# Antibody Fv mutations against an SDR family NAD(P)-dependent oxidoreductase

The target is an SDR family NAD(P)-dependent oxidoreductase from Enterobacterales, of which the sequence shown may be one domain.

Target sequence: MILSAFSLEGKVAVVTGCDTGLGQGMALGLAQAGCDIVGINIVEPTETIEQVTALGRRFLSLTADLRKIDGIPELLDRAVAEFGHIDILVNNAGLIRR

Starting antibody Fv, with each chain numbered sequentially from its first residue: VH: QVQLVQSGAEVKKPGSSVKVSCKASGGTFSSKAISWVRQAPGQGLEWMGWIFLSTGLTNYAQKFQGRVIITADESSNTAYMELNSLKSEDTAVYYCAKLGSRDKRNGLALLPFFSGIWGQGTMVTVSS VL: DIVLTQTPLSLPVSLGDQASISCRSSQSLVNRLGTNVLHWYLQKPGQSPKLLIYKASDRASGVPDRFSGSGSGTDFTLKISRVEAEDLGVYFCSQSIQGPTITFGAGTKLELK

Folding the sequences together gives this model.
């Protein structure tokens, strides 16, 4: 199957700001490609969770205000504790570091 | 209470297409996923695919891949199922049904199942 | 390709009998959270299917206590402790453990002797 050659099966993607819009679209696209998803959002992204899990992928929802960056290492530690690894990071929340 | 109302019965010739609608009405539509399931006369249930109305995300059963197109118009709260290249074995009642609930352990796993909200069914007869 | 095999396909009963319906899966239906992703529906004559039991053993809202589900992994059972006339119809099991794919058993018709 041609799709298995382009698959992200078994990968773990962290997507920030994935409750709606582009972040949601990227999370769904990565899940369709075979990723389990870690979502980091200010509020629980209920629709994105429903759709990722309907695709048969796991979704770990982490609630955080990404404007307060002192908790980010702990969030990533929780993601690694759950999945053992992180393969992809999509920073869609608009948090820009210089 | 939200109800799912489907379009009326259709009679089709082999090789043609049918498009069945499923409209949510009767309250605030909060959502969600609509699944299409068919039942041939005297037979069991066969899942065809689902769509999430808000994003248009779809998935189709392998048997129908390439013949079924499921679409949605979120502004009218309507899902559509189009089945192409009809054959006599496609004669069936076609149901839409709302997908439900998730398992909330640590933010993981939604368990798709059909809640108590089903459309009334649409009979599609394919005969020459 | 998960196959659900229901037995029996037809179950004649008298009212008041206990009824037992089996659903066997070709693969384990336990997800990573330990949940059995197996559901039961009743379709009464001329009606759409209705949810009875989800997650193998949880009754849906409004479903009487005489319905119970049990089992784990590959073998599941629906029991009706005392069959009433309103319980007649076709019972289907369904699974969705592999994500996008949903499959149904062939159904068990509960009917009067």
């Amino acid at each position: 199957m041609i799709l298995s050659a382009f698959s992200l099966e078994g990968k773990v993607a962290v997507v920030t700001g994935c409750d709606t819009g582009l972040g949601q679209g990227m999370a769904l696209g990565l899940a369709q490609a075979g990723c389990d998803i870690v979502g980091i959002n200010i509020v629980e992204p209920t629709e994105t969770i429903e759709q990722v899990t309907a695709l048969g992928r796991r979704f770990l929802s982490l609630t955080a205000d990404l404007r307060k960056i002192d908790g980010i290492p702990e969030l990533l530690d929780r993601a690694v504790a759950e999945f053992g690894h992180i393969d992809i990071l999509v920073n869609n929340a608009g948090l820009i570091r210089r | 209470q939200v109800q799912l109302v489907q379009s009326g019965a259709e009679v089709k010739k082999p090789g043609s297409s049918v498009k069945v609608s499923c409209k949510a009405s009767g309250g605030t539509f909060s959502s969600k996923a609509i699944s299409w399931v068919r039942q041939a006369p005297g037979q069991g249930l066969e899942w065809m695919g689902w769509i999430f109305l808000s994003t248009g995300l779809t998935n189709y059963a392998q048997k129908f891949q390439g013949r079924v197109i499921i679409t949605a118009d979120e502004s009218s709260n309507t899902a559509y199922m189009e089945l192409n290249s009809l054959k006599s074995e496609d004669t069936a009642v076609y149901y839409c049904a709302k997908l439900g609930s998730r398992d909330k352990r640590n933010g993981l796993a939604l368990l798709p199942f059909f809640s108590g909200i089903w459309g009334q069914g649409t009979m599609v007869t394919v005969s020459s | 390709d998960i196959v659900l095999t229901q037995t029996p396909l037809s179950l004649p009963v008298s009212l008041g009998d206990q009824a037992s319906i089996s659903c066997r899966s070709s693969q384990s239906l336990v997800n990573r959270l330990g949940t059995n992703v197996l559901h039961w529906y009743l379709q009464k004559p001329g009606q759409s299917p209705k949810l009875l039991i989800y997650k193998a053993s949880d009754r849906a809202s409004g479903v009487p206590d005489r319905f119970s589900g049990s089992g784990s992994g590959t073998d599941f059972t629906l029991k009706i402790s005392r069959v009433e006339a309103e319980d007649l119809g076709v019972y289907f099991c369904s699974q969705s453990i592999q994500g996008p794919t949903i499959t149904f058993g062939a159904g068990t018709k509960l009917e009067l002797k």

The structures and the effects described here are all computed, and no experiment has confirmed any of them.

## Heavy-chain glycine 107 to aspartate

The first candidate changed heavy-chain glycine 107, in CDR-H3, to aspartate. The predicted effect was positive, so the mutation was carried forward and this candidate became the reference. Gly107 had only grazed the target's Phe59, Leu60 and Ser61, and Asp107 settled into no lasting contact of its own. Elsewhere in the same loop, heavy-chain Pro112 came to rest against the target's Ala54. That is a small gain, and the contacts do not really explain the improvement.

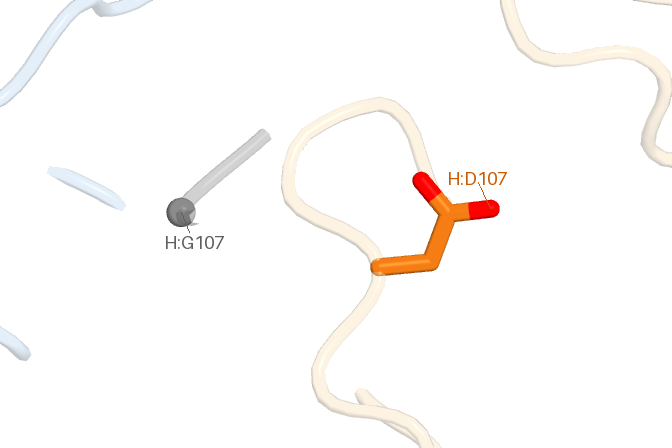
Heavy-chain glycine 107 to aspartate, with the old side chain in gray and the new one in orange; no target residue, which would be blue, is close enough to be drawn. Throughout, dashed lines are the polar contacts of just the one model drawn; a bond that most other predictions lack is treated as absent in the text.

## Heavy-chain phenylalanine 52 to leucine, with light-chain proline 100 to lysine

This candidate paired a CDR-H2 mutation, heavy-chain phenylalanine 52 to leucine, with a CDR-L3 mutation, light-chain proline 100 to lysine. The predicted effect was strongly negative, and the reference stayed as it was. In the reference, Phe52 lay against the target's Gln51 and Ala54, while light-chain Pro100 rested on the target's Leu55. The model could not place the new side chains reliably. Leucine gives up an aromatic ring and lysine sets a charge beside a greasy leucine, so either change could plausibly have hurt; the pair cannot be separated.

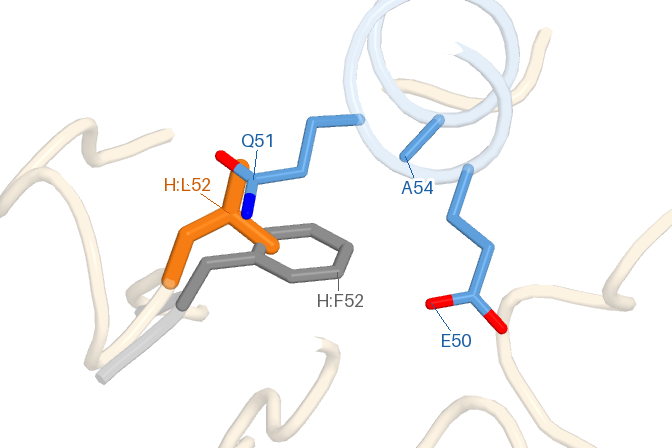
Heavy-chain phenylalanine 52 to leucine, with target residues Glu50, Gln51 and Ala54.

## Heavy-chain serine 54 to aspartate, with heavy-chain leucine 110 to isoleucine

Here heavy-chain serine 54, in CDR-H2, became aspartate, and heavy-chain leucine 110, in CDR-H3, became isoleucine. The predicted effect was negative by a wide margin, and neither mutation was kept. Ser54 had hydrogen-bonded to the target's Glu47 and Gln51; Leu110 had made only a passing contact with the target's Thr53. No dependable binding arrangement emerged for the candidate. The likelier problem is aspartate, whose negative charge would sit near that of Glu47, although the two mutations were never tested apart.

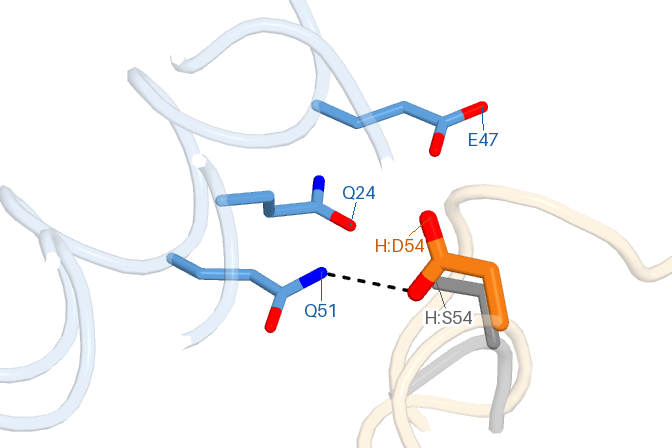
Heavy-chain serine 54 to aspartate, with target residues Gln24, Glu47 and Gln51.

## Heavy-chain serine 54 to glycine, threonine 55 to valine and leucine 111 to isoleucine

Three heavy-chain mutations came together: serine 54 to glycine and threonine 55 to valine in CDR-H2, and leucine 111 to isoleucine in CDR-H3. The candidate fell far behind the reference, a large negative predicted effect. In the reference, Ser54 hydrogen-bonded to the target's Glu47 and Gln51, and Thr55 hydrogen-bonded to Gln51 while also lying against Leu28. Leu111 skimmed Thr53 and Gly56. Glycine and valine both lack the hydroxyl group they replaced, which may have cost polar contacts, but the new pose was too uncertain to show it.

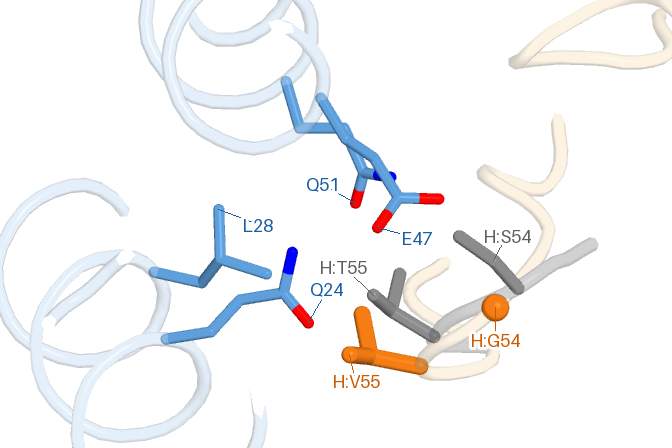
Heavy-chain threonine 55 to valine and serine 54 to glycine, with target residues Gln24, Leu28, Glu47 and Gln51.

## Heavy-chain leucine 108 to methionine

Heavy-chain leucine 108, in CDR-H3, was changed to methionine. The predicted effect was neutral, so the reference was retained. Leu108 had brushed the target's Thr53 and Phe59, and Met108 held no steady contact with either. Both side chains are hydrophobic and of similar size, and little contact was at stake, which probably accounts for the lack of change.

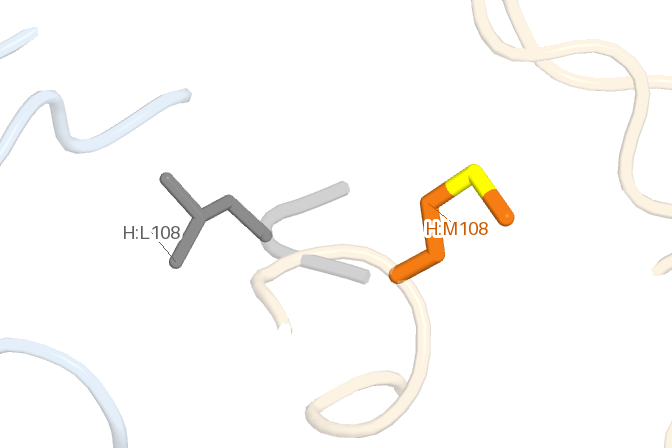
Heavy-chain leucine 108 to methionine; no target residue is close enough to be drawn.

## Heavy-chain serine 31 to glycine

In CDR-H1, heavy-chain serine 31 was replaced by glycine, with nothing else altered. The predicted effect was negative, and the drop was large; the reference did not change. Ser31 had touched the target's Glu50 only lightly, and the candidate's own pose was too poorly defined to compare. Glycine removes a small polar side chain next to an acidic residue, but a contact that faint does not explain so large a loss.

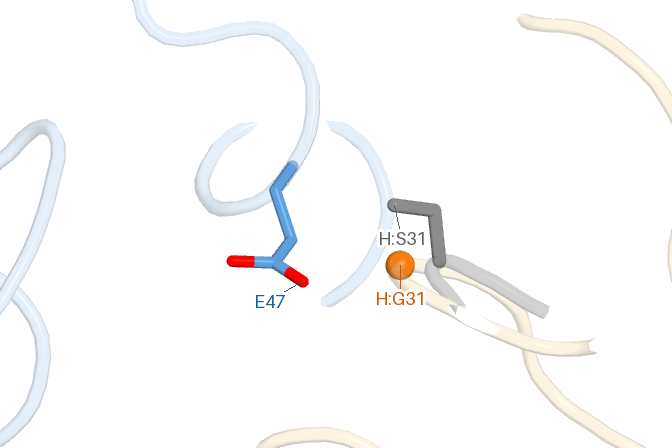
Heavy-chain serine 31 to glycine, with target residue Glu47.

## Heavy-chain phenylalanine 52 to histidine

Heavy-chain phenylalanine 52, in CDR-H2, was changed on its own to histidine. This too had a strongly negative predicted effect and was set aside. Phe52 covered the target's Gln51 and Ala54, and no trustworthy position could be assigned to His52. Histidine keeps an aromatic ring but a smaller, more polar one, which suggests that this spot wants hydrophobic bulk as well as aromaticity.

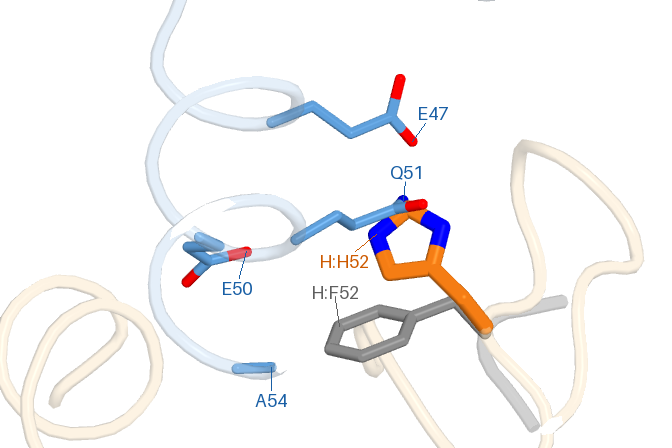
Heavy-chain phenylalanine 52 to histidine, with target residues Glu47, Glu50, Gln51 and Ala54.

## Heavy-chain serine 31 to glutamate, with heavy-chain asparagine 106 to leucine

This candidate joined heavy-chain serine 31 to glutamate, in CDR-H1, with heavy-chain asparagine 106 to leucine, in CDR-H3. The predicted effect was heavily negative, and the reference stood. Ser31 made slight contact with the target's Glu50, and Asn106 made equally slight contact with the target's Glu44. The modelled complex lost its definition. Glutamate at position 31 would bring a negative charge towards an acidic part of the target, a reasonable suspect, though leucine 106 may have contributed.

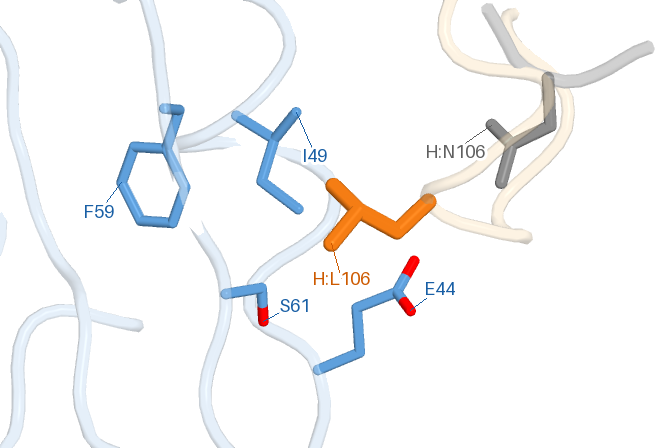
Heavy-chain asparagine 106 to leucine, with target residues Glu44, Ile49, Phe59 and Ser61.

## Heavy-chain leucine 57 to phenylalanine and arginine 102 to tyrosine, with light-chain proline 100 to aspartate

Three loops changed at once: heavy-chain leucine 57 to phenylalanine in CDR-H2, heavy-chain arginine 102 to tyrosine in CDR-H3, and light-chain proline 100 to aspartate in CDR-L3. The predicted effect was negative and large, and none of the three was kept. Leu57 had nestled against the target's Gln32 and Leu55; Arg102 had formed a salt bridge with Glu44 and lain along Glu50; light-chain Pro100 had rested on Leu55. With no reliable new pose, the loss cannot be assigned. One plausible contributor is aspartate, a charged group facing hydrophobic Leu55.

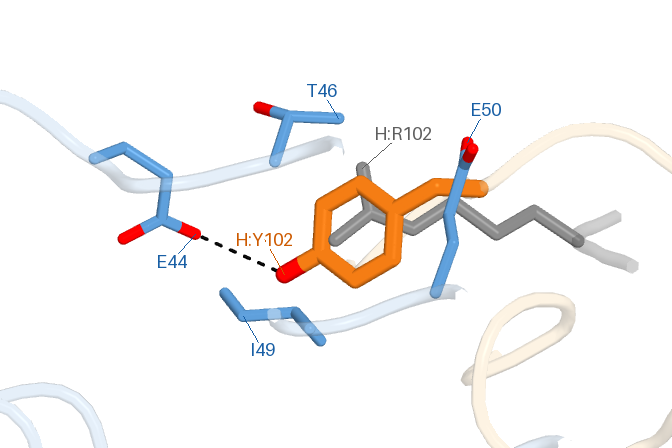
Heavy-chain arginine 102 to tyrosine, with target residues Glu44, Thr46, Ile49 and Glu50.

## Heavy-chain tryptophan 50 to valine

Heavy-chain tryptophan 50, in CDR-H2, was changed to valine as a single mutation. The predicted effect was sharply negative, leaving the reference in place. Trp50 had covered the target's Ala54 and Leu55, whereas Val50 could not be located with any confidence. Valine is hydrophobic too, but far smaller, so the likely cost was the broad aromatic surface over these two residues.

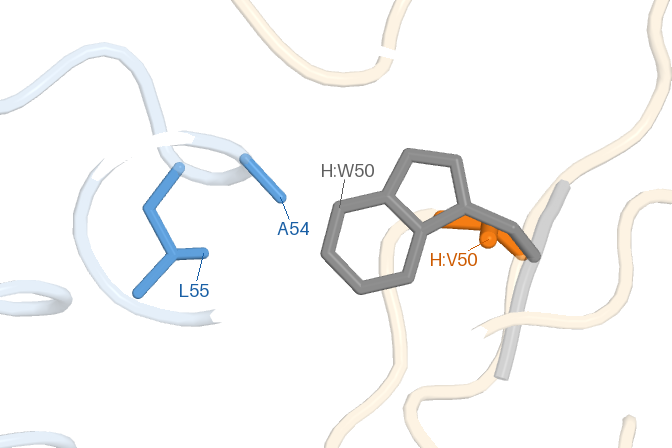
Heavy-chain tryptophan 50 to valine, with target residues Ala54 and Leu55.

## Heavy-chain tryptophan 50 to leucine, serine 101 to aspartate and leucine 111 to glutamine

This heavy-chain set combined tryptophan 50 to leucine in CDR-H2 with serine 101 to aspartate and leucine 111 to glutamine in CDR-H3. Again the predicted effect was negative and large, and the reference was unchanged. Trp50 had covered the target's Ala54 and Leu55, Ser101 had grazed Glu50, and Leu111 had grazed Thr53 and Gly56. None of the replacements could be placed securely. Losing the tryptophan ring is a likely factor, given the result with valine, but aspartate near Glu50 could also have done harm.

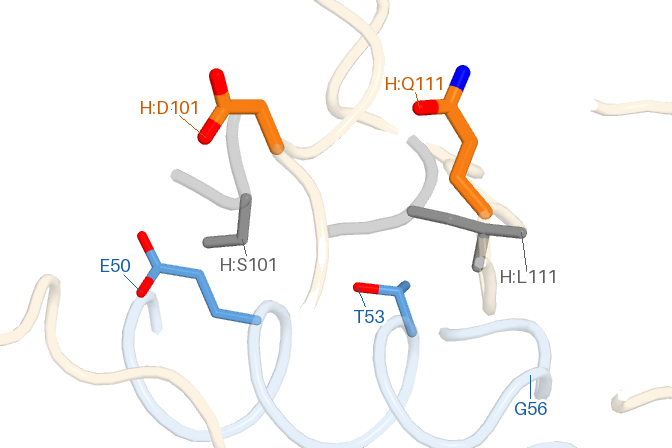
Heavy-chain leucine 111 to glutamine and serine 101 to aspartate, with target residues Glu50, Thr53 and Gly56.

## Heavy-chain serine 101 to alanine

Heavy-chain serine 101, in CDR-H3, became alanine. There was essentially no predicted effect, and the reference was kept. The faint contact between Ser101 and the target's Glu50 disappeared. Around it, heavy-chain Leu110 gained contact with the target's Thr53 while heavy-chain Pro112 let go of Ala54. Alanine is small and uncharged like serine, and the modest gains and losses appear to have balanced.

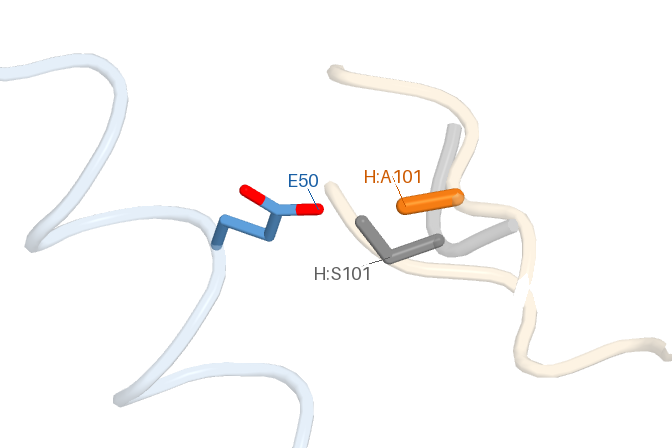
Heavy-chain serine 101 to alanine, with target residue Glu50.

## Heavy-chain arginine 102 to tyrosine, with heavy-chain proline 112 to leucine

Two CDR-H3 mutations were combined, heavy-chain arginine 102 to tyrosine and heavy-chain proline 112 to leucine. The predicted effect was positive, and both entered the reference. Tyr102 gave up arginine's salt bridge with the target's Glu44 but still lay against Glu50, and Leu112 held the same contact with Ala54 that Pro112 had made. Tyrosine offers an aromatic ring and a hydroxyl in place of a charge, which may suit this spot, but the contacts show no clear source for the gain, nor which mutation supplied it.

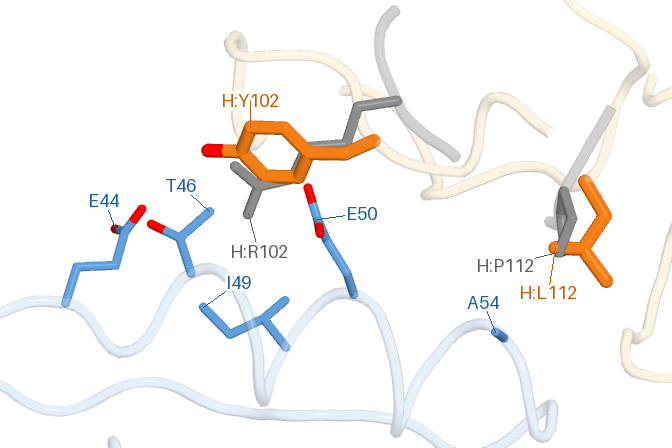
Heavy-chain arginine 102 to tyrosine and proline 112 to leucine, with target residues Glu44, Thr46, Ile49, Glu50 and Ala54.

## Heavy-chain glycine 100 to methionine

Heavy-chain glycine 100, in CDR-H3, was changed to methionine. The predicted effect was flat, and the mutation was not adopted. Neither Gly100 nor Met100 held a steady contact with the target, although neighboring heavy-chain Ser101 moved into firmer contact with the target's Glu50. A side chain that does not reach the target would be expected to matter little.

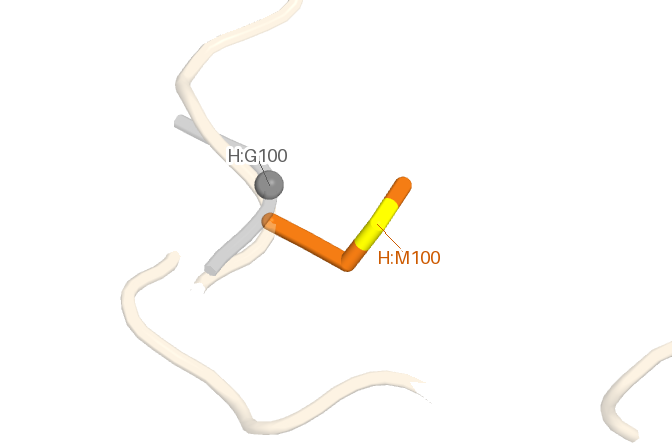
Heavy-chain glycine 100 to methionine; no target residue is close enough to be drawn.

## Heavy-chain lysine 32 to arginine and threonine 58 to serine, with light-chain serine 96 to alanine

This candidate carried heavy-chain lysine 32 to arginine in CDR-H1, heavy-chain threonine 58 to serine in CDR-H2, and light-chain serine 96 to alanine in CDR-L3. The predicted effect was positive, and all three mutations joined the reference. Arg32 lightly touched the target's Glu50, which Lys32 had not; this pairing of opposite charges may have helped. Ser58 lost Thr58's slight contact with Gln32, and light-chain residue 96 stayed clear of the target throughout. Elsewhere, heavy-chain Asp107 gained contact with Leu62 and Leu110 with Arg58, while Thr55 left Leu28. The credit cannot be divided among the three.

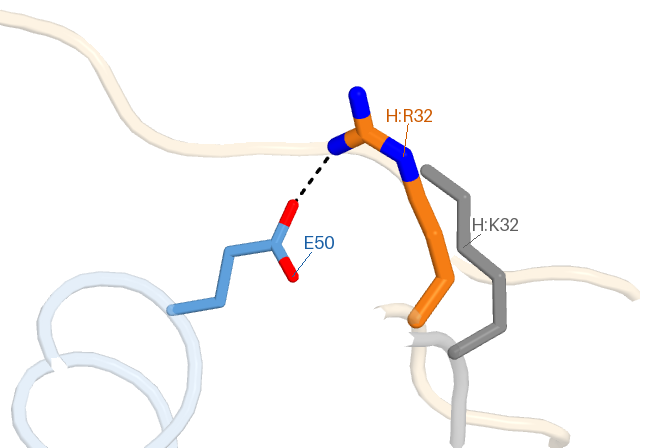
Heavy-chain lysine 32 to arginine, with target residue Glu50.

## Heavy-chain serine 31 to glycine, with light-chain valine 37 to threonine

Heavy-chain serine 31 to glycine, in CDR-H1, returned on the newer reference, this time with light-chain valine 37 to threonine in CDR-L1. The predicted effect was plainly negative, and the reference held. Ser31 had lain against the target's Glu47; Gly31 only skimmed Glu47 and Glu50. Light-chain residue 37 had no steady contact either way. Heavy-chain Asp107 also lost its salt bridge with the target's Arg78, a backbone hydrogen bond with Ser61 and its contact with Leu62, while Thr55 regained Leu28. The lost charge pair probably contributed.

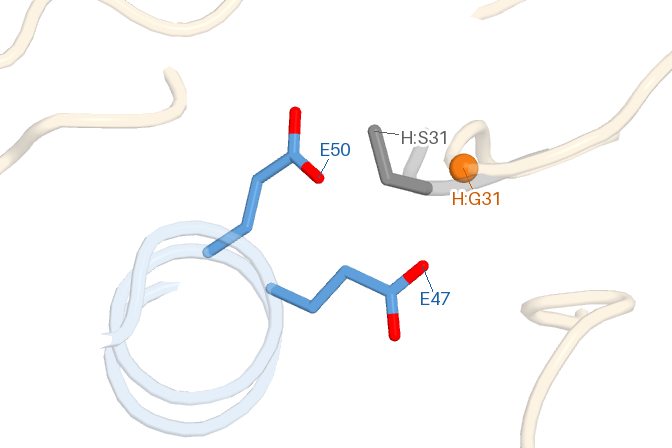
Heavy-chain serine 31 to glycine, with target residues Glu47 and Glu50.

## Heavy-chain serine 54 to asparagine, with light-chain proline 100 to serine

The mutations here were heavy-chain serine 54 to asparagine, in CDR-H2, and light-chain proline 100 to serine, in CDR-L3. The predicted effect was negative, to a plain but not extreme degree, and neither was adopted. Asn54 kept the hydrogen bond with the target's Glu47 but lost the one with Gln51. Light-chain Ser100 still grazed Ala54 but no longer Leu55, and heavy-chain Asp107 lost contact with Leu62. Asparagine is polar but larger than serine, which may have disturbed a close fit; the share due to each mutation is unknown.

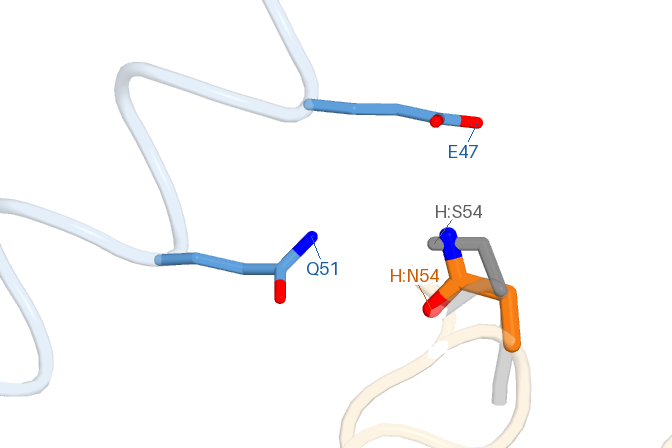
Heavy-chain serine 54 to asparagine, with target residues Glu47 and Gln51.

## The best design overall

The best design was the reference that gained arginine 32, serine 58 and light-chain alanine 96, on top of aspartate 107, tyrosine 102 and leucine 112. Its predicted improvement over the starting Fv was large, and its modelled interface is held with moderate confidence.

Final sequence: VH: QVQLVQSGAEVKKPGSSVKVSCKASGGTFSSRAISWVRQAPGQGLEWMGWIFLSTGLSNYAQKFQGRVIITADESSNTAYMELNSLKSEDTAVYYCAKLGSYDKRNDLALLLFFSGIWGQGTMVTVSS VL: DIVLTQTPLSLPVSLGDQASISCRSSQSLVNRLGTNVLHWYLQKPGQSPKLLIYKASDRASGVPDRFSGSGSGTDFTLKISRVEAEDLGVYFCSQAIQGPTITFGAGTKLELK

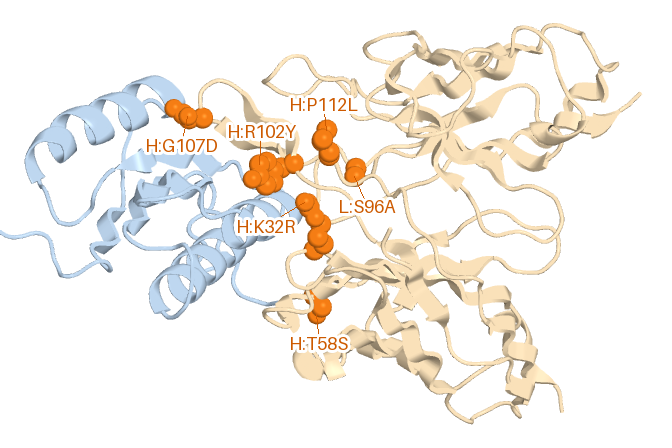
The whole final complex, with the target in pale blue, the binder in pale orange, and the side chains that differ from the start as orange spheres.

## What this target wants from a binder

The predictions favor a heavy-chain CDR-H2 that sets large hydrophobic side chains against the target's Gln51, Ala54 and Leu55. Tryptophan at 50 and phenylalanine at 52 are the best supported, since valine at 50 and histidine at 52 each failed alone by a wide margin. Leucine 57 belongs to the same patch, though its only replacement was tested in company.

Beside that patch, the predictions favor small polar residues. Serine 54 hydrogen-bonds to the target's Glu47 and Gln51, and aspartate, glycine and asparagine all fared worse there, always alongside other mutations. Threonine 55 also hydrogen-bonds to Gln51. Serine at 31 is favored over glycine, for reasons the contacts only partly show.

The target's Glu44, Glu47 and Glu50 make added negative charge nearby a poor prospect, although every such test included other mutations. Positive charge is not always required: tyrosine replaced arginine 102 in an improved candidate, and in the final model it hydrogen-bonds to Glu44 while heavy-chain Lys104 forms a salt bridge with that residue. Aspartate suits position 107, where the final model pairs it with the target's Arg78.

On the light chain, proline 100 is best left alone on present evidence, as lysine, aspartate and serine all appeared in weaker candidates, never by themselves. Heavy-chain positions 100, 101 and 108 look more forgiving, having tolerated methionine, alanine and methionine respectively with no predicted change.